A nanobody against a DUF1806 domain-containing protein

The target is a DUF1806 domain-containing protein from the Terrabacteria group of bacteria, possibly one domain of a longer chain. The site combines a face of its beta strands with neighbouring loops and the amino terminus. All structures and binding effects described here are computed, not measured.

Target sequence: MQPISPEKIQPLLEHFCNRDVYLHLETTNGSYAVLRGEKTISVGSFVRNVVVRFERGMITGNGPYRVGLKMEHGWIYAEGLTDWDPASTENVLLMAGHDEEGRLMIAFQLSVTPFGTESGEKE

Starting nanobody: QVQLVESGGGVVQAGGSLRLSCAASGSIYSINSMAWYRQAPGNVRRLVAAINSGDGYTNYEDSVRGRFTISRDNAENTVSLQMNSLKPEDTAIYYCNVIALLRRSGRLHESWGQGTQVTVSS

Numbering runs sequentially along each chain and follows no antibody scheme. At the start, the binder's CDR3 lies against the target's Met1 and strand residues including Glu26, Arg48 and Leu94. CDR1, CDR2 and part of the framework meet the target loop from Asp85 to Thr89. Each round mutates the parent sequence, meaning the best design up to that point.

The first round changes Gly106 to Glu in CDR3, where the glycine only grazes the target's Phe46. The variant ranks better and becomes the parent sequence. Glutamate also just brushes Phe46, so the contacts leave the gain unexplained.

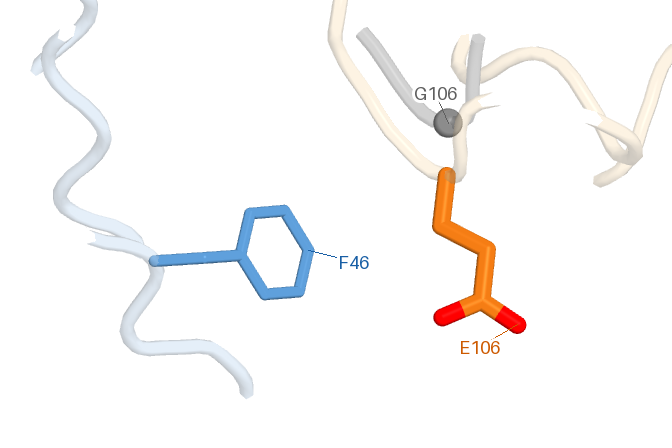
Binder Gly106 to Glu beside target Phe46, with the old residue in gray, the new one in orange and the target's residues in blue. Only one of the repeated predictions is pictured each time, with dashes for its possible hydrogen bonds; only those that persist from model to model count as bonds in the text.

Next comes Asn32 to Leu in CDR1, replacing an amide that hydrogen bonds to the target's Asp85 and Gln109. The ranking is about the same, and the parent stays. Leucine gives up both bonds and makes only slight contact with target Leu94 and Gln109. Elsewhere, binder Glu106 gains a salt bridge to target Arg48, while binder Leu108 leaves target His24. These changes may roughly cancel.

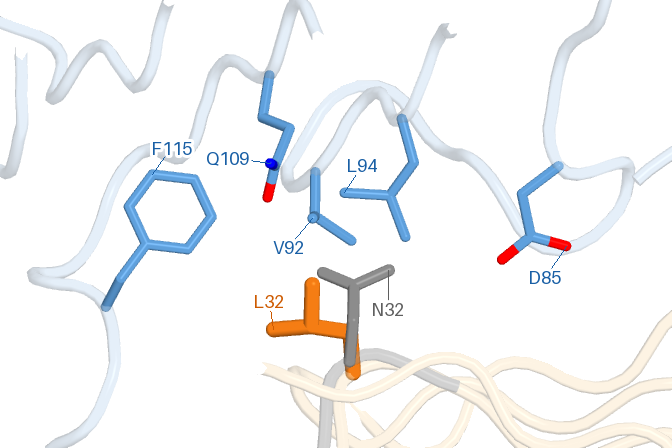
Binder Asn32 to Leu, with target Asp85, Val92, Leu94, Gln109 and Phe115.

Arg103 to Trp alters a CDR3 residue with no steady target contact in this parent. The result is inferior by the score. Tryptophan finds no lasting partner either, and the pose shifts: binder Tyr57 and Arg107 pick up contacts, but framework Tyr37 loses its hydrogen bond to the backbone of target Met1. The lost positive charge may matter near the target's acidic tail.

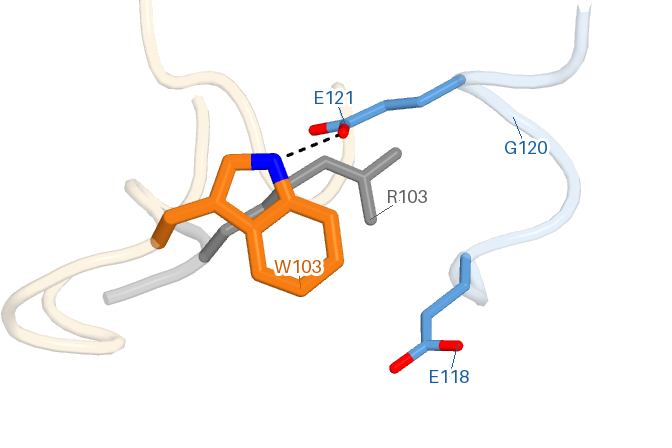
Binder Arg103 to Trp, with target Glu118, Gly120 and Glu121.

In CDR2, Asn52 to Ile removes a residue that rests against the target's Ala87 and hydrogen bonds to its backbone. This ranks far worse. The variant cannot be placed on the target with confidence, so there are no new contacts to interpret. A branched hydrocarbon cannot make the side-chain hydrogen bonds of an amide, which is a plausible cause.

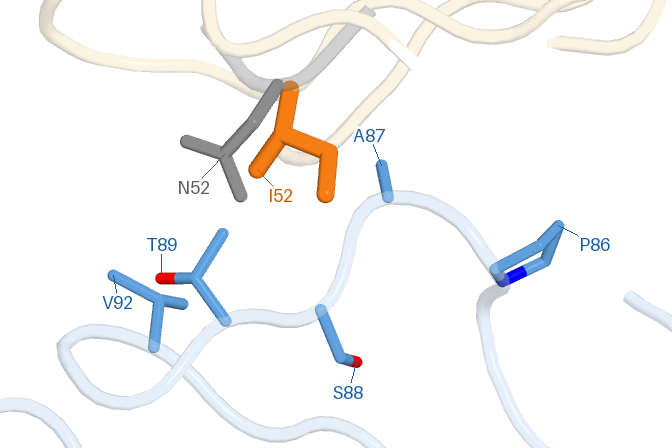
Binder Asn52 to Ile, laid onto the parent's pose, with target Pro86, Ala87, Ser88, Thr89 and Val92.

Leu101 to Trp enlarges a CDR3 side chain that lies against the target's Arg48. The mutation is superior by the score and joins Glu106 in the parent sequence. Tryptophan keeps Arg48 and also reaches target His24, while binder Leu108 trades His24 for target Leu94. The broad indole probably covers this part of the sheet more fully, and aromatic faces generally pair well with arginine and histidine.

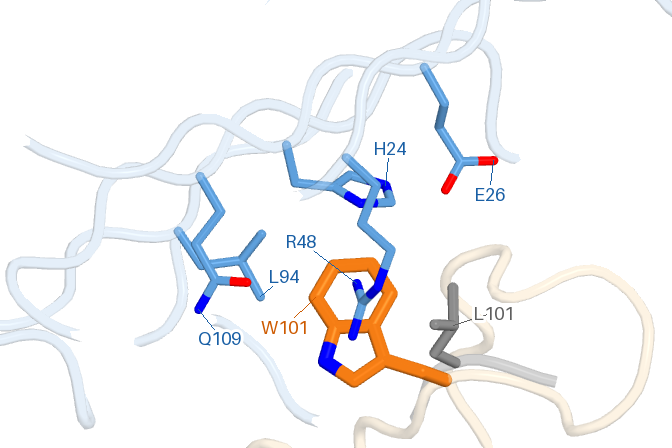
Binder Leu101 to Trp, with target His24, Glu26, Arg48, Leu94 and Gln109.

Tyr57 to Phe takes the hydroxyl off a CDR2 ring that contacts the target's Ala87 and Thr89. It ranks worse. Phenylalanine holds on to Thr89 but loses Ala87. The hydroxyl may help seat the ring against this loop, although no hydrogen bond from it is seen.

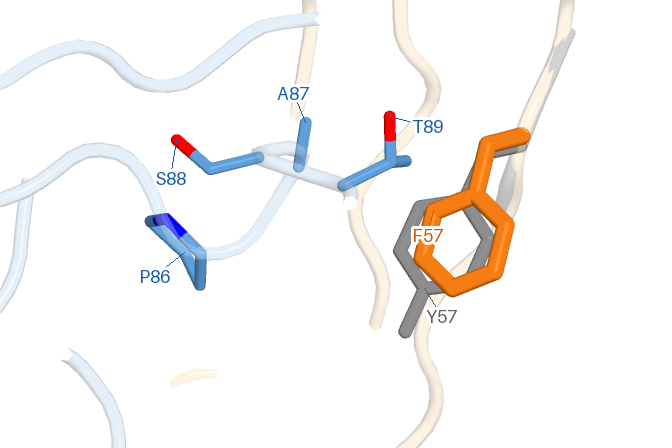
Binder Tyr57 to Phe, with target Pro86, Ala87, Ser88 and Thr89.

The following round tries Asn52 to Met, again replacing the amide bonded to the backbone of target Ala87. By the score, the variant is far inferior. Methionine leans on target Val92 instead, and the binder also loses the bond from Tyr37 to target Met1 and the contact of Tyr57 with Ala87. Since both branched and flexible hydrophobic side chains do badly, the position probably needs its small polar group.

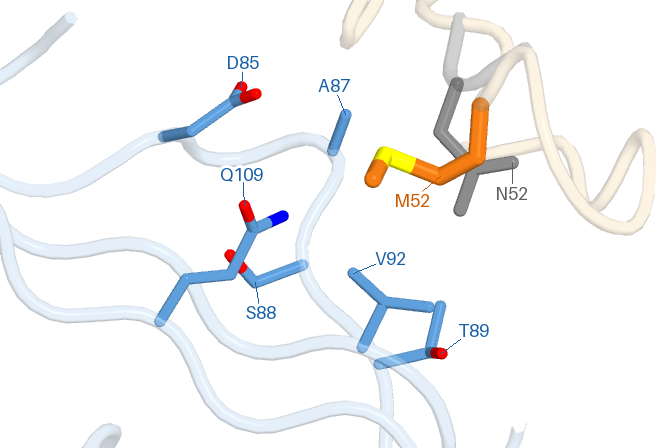
Binder Asn52 to Met, with target Asp85, Ala87, Ser88, Thr89, Val92 and Gln109.

Tyr57 to Trp puts a larger ring where the binder's tyrosine covers target Ala87 and Thr89. The design ranks worse than its parent. Tryptophan contacts target Asn91 instead, binder Asn52 loses its bond to Ala87, and binder Arg107 no longer packs against target Glu26. Like phenylalanine, it gives up Ala87, which suggests that this loop favors tyrosine's particular shape over aromatic rings in general.

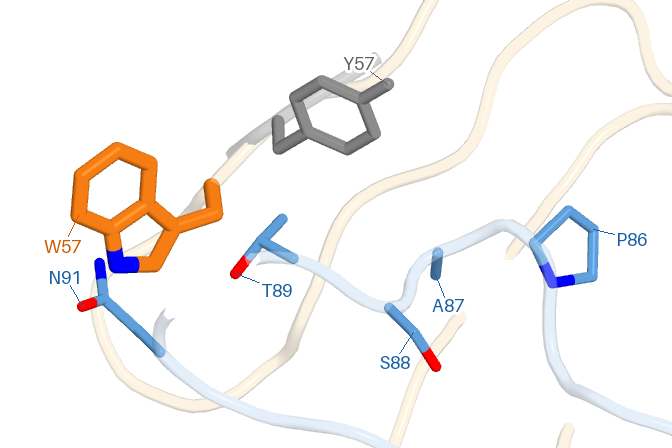
Binder Tyr57 to Trp, with target Pro86, Ala87, Ser88, Thr89 and Asn91.

With Trp101 to Gly, the binder sheds the ring lying across the target's His24 and Arg48. The outcome is inferior by the score. Glycine makes no steady contact, and a new one between binder Leu108 and target Gln109 does not compensate. Tryptophan outranks both leucine and glycine, as expected if covering this patch is what counts.

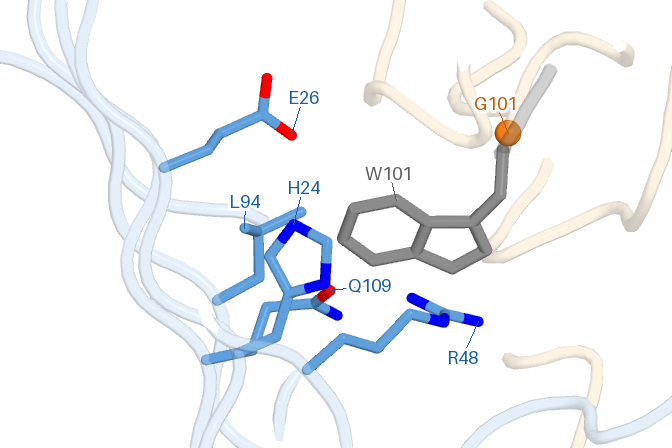
Binder Trp101 to Gly, with target His24, Glu26, Arg48, Leu94 and Gln109.

Arg103 to Leu replaces a binder arginine that, in the current parent, forms a salt bridge with the target's Glu123. This variant ranks worse. Leucine has no lasting contact with the target. Both uncharged replacements lose ground, so attraction to the acidic tail is a reasonable inference, even though the bridge is not present in every parent.

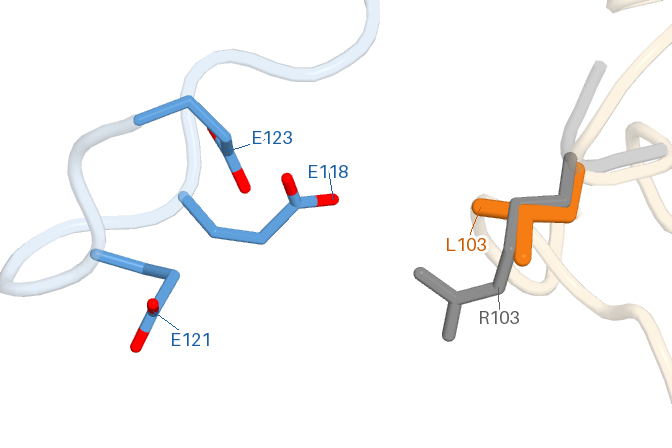
Binder Arg103 to Leu, with target Glu118, Glu121 and Glu123.

Two mutations then arrive together, Tyr29 to Leu in CDR1 and Leu108 to Phe in CDR3. In this parent, the tyrosine only skims the target's Arg48, Gly116 and Glu121. The leucine packs against target Leu94, Leu104 and Ala107, and its backbone hydrogen bonds to target Glu26. The pair ranks better, and both are carried forward.

Leu29 settles against target Thr117 and Glu118, while Phe108 keeps the leucine's contacts and adds target Met1. The binder's Arg104 and Glu106 also gain hydrogen bonds to target Glu118, and Glu106 meets Thr117. Fuller coverage of the hydrophobic patch and a closer fit to the tail could each help, but neither mutation is tested alone.

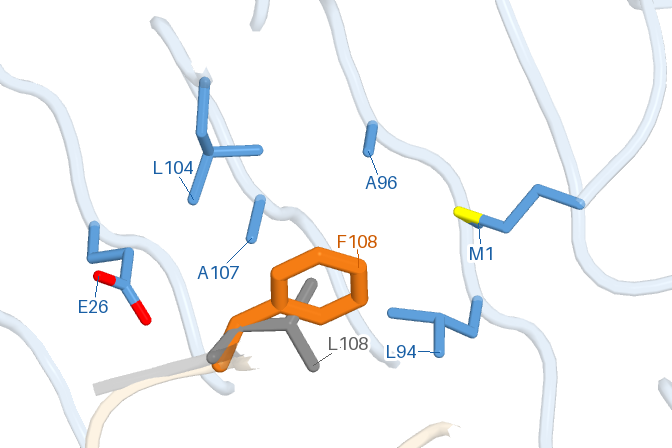
Binder Leu108 to Phe, with target Met1, Glu26, Leu94, Ala96, Leu104 and Ala107.

Asn97 to Gly, at the base of CDR3, removes a side chain that makes only glancing contact with the target's Met1. It ranks far worse. Glycine has no steady contact, and framework Leu47 picks up target Gln2. Such small changes do not account for so large a drop. Perhaps the asparagine supports the shape of CDR3, which glycine would loosen.

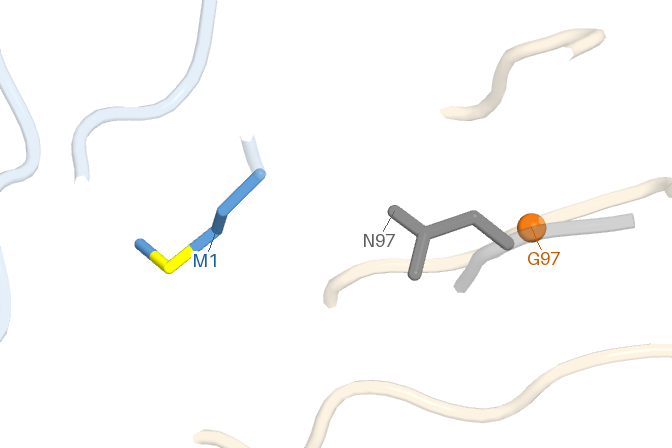
Binder Asn97 to Gly, with target Met1.

Phe108 to Asp places a charge where the binder's ring meets target Met1, Leu94, Leu104 and Ala107 and its backbone bonds to target Glu26. The variant is far inferior by the score. Aspartate holds none of these contacts, and the pose shifts. A few contacts form elsewhere, but binder Leu29, Asn32 and Tyr37 lose theirs with target Thr117, Asp85 and Met1, respectively. A carboxylate is probably too costly to bury on a hydrophobic patch beside a glutamate.

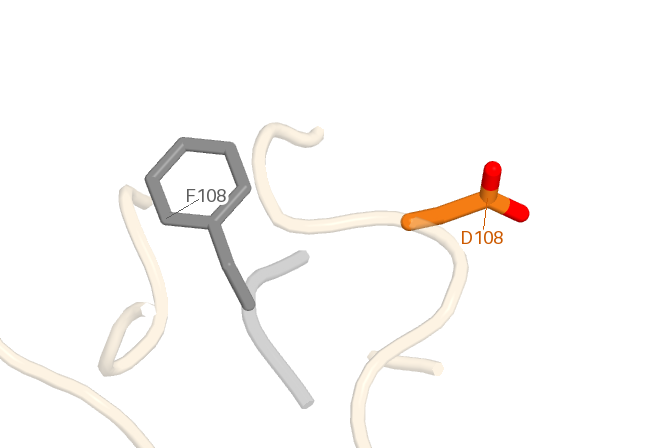
Binder Phe108 to Asp, with the old binder laid onto the new pose.

Arg107 to Tyr changes a CDR3 residue that lies against the target's Glu26 and Phe46 and forms a salt bridge with Glu26. The design ranks far worse. Tyrosine still touches both residues, but the salt bridge is gone. With the packing preserved, the charge pair is the likeliest explanation.

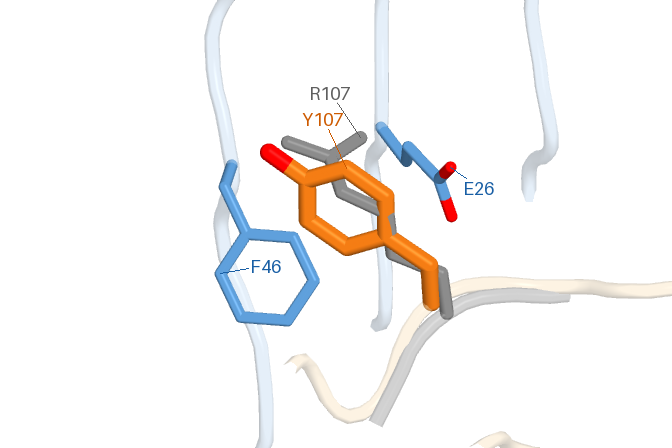
Binder Arg107 to Tyr, with target Glu26 and Phe46.

Another round combines Leu29 to Phe with Tyr57 to Pro. The binder's leucine contacts target Thr117 and Glu118, and its tyrosine contacts target Ala87 and Thr89. Together the mutations rank worse, so neither is kept. Phe29 retains the leucine's partners and adds target Gly116, whereas Pro57 has no steady contact. Binder Asp55 gains hydrogen bonds to target Thr89 and Asn91, but binder Asn59 loses its bond to the backbone of target Pro86. The earlier results at position 57 make proline the likelier cause, though the two effects cannot be separated.

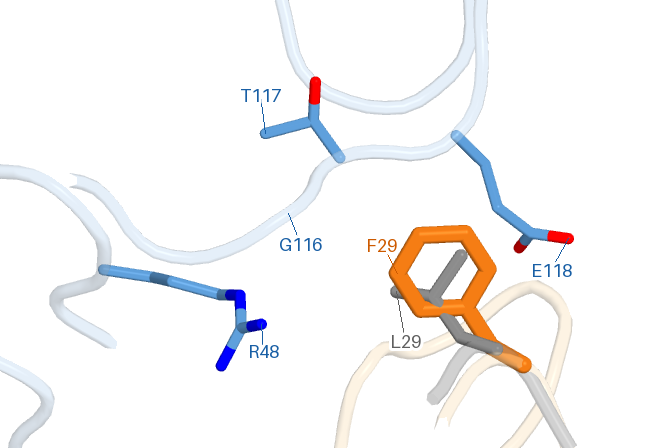
Binder Leu29 to Phe, with target Arg48, Gly116, Thr117 and Glu118.

The best design overall carries Tyr29 to Leu, Leu101 to Trp, Gly106 to Glu and Leu108 to Phe. It ranks far better than the starting nanobody, and its interface is predicted with confidence. In this model, binder Glu106 forms a salt bridge with target Arg48, and binder Trp101 also reaches target Gln109.

Final nanobody: QVQLVESGGGVVQAGGSLRLSCAASGSILSINSMAWYRQAPGNVRRLVAAINSGDGYTNYEDSVRGRFTISRDNAENTVSLQMNSLKPEDTAIYYCNVIAWLRRSERFHESWGQGTQVTVSS

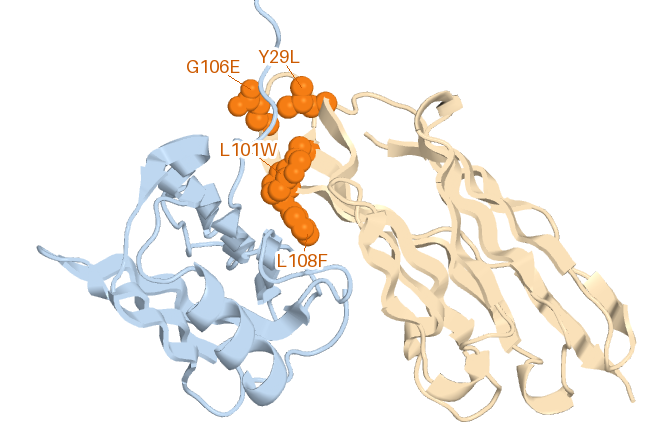
The whole final complex, with the target in pale blue, the binder in pale orange and the side chains that differ from the start as orange spheres.

Against this target, the predictions favor a CDR3 that combines large hydrophobic side chains with matched charges. Binder position 101 does best with tryptophan over the target's His24 and Arg48. Position 108 suits a hydrophobic residue on the patch formed by target Met1, Leu94, Leu104 and Ala107, with phenylalanine supported only in combination with Leu29. The favored binder charges are Arg107 against target Glu26, Glu106 near target Arg48, and Arg103 toward the acidic tail.

Along the target's Asp85 to Thr89 loop, the models favor keeping the binder's Asn52 for its hydrogen bond and Tyr57 for its fit, while position 32 tolerates leucine. They disfavor hydrophobic replacements at binder positions 52 and 103, other rings at 57, glycine at 97 or 101, an acid at 108 and loss of the positive charge at 107.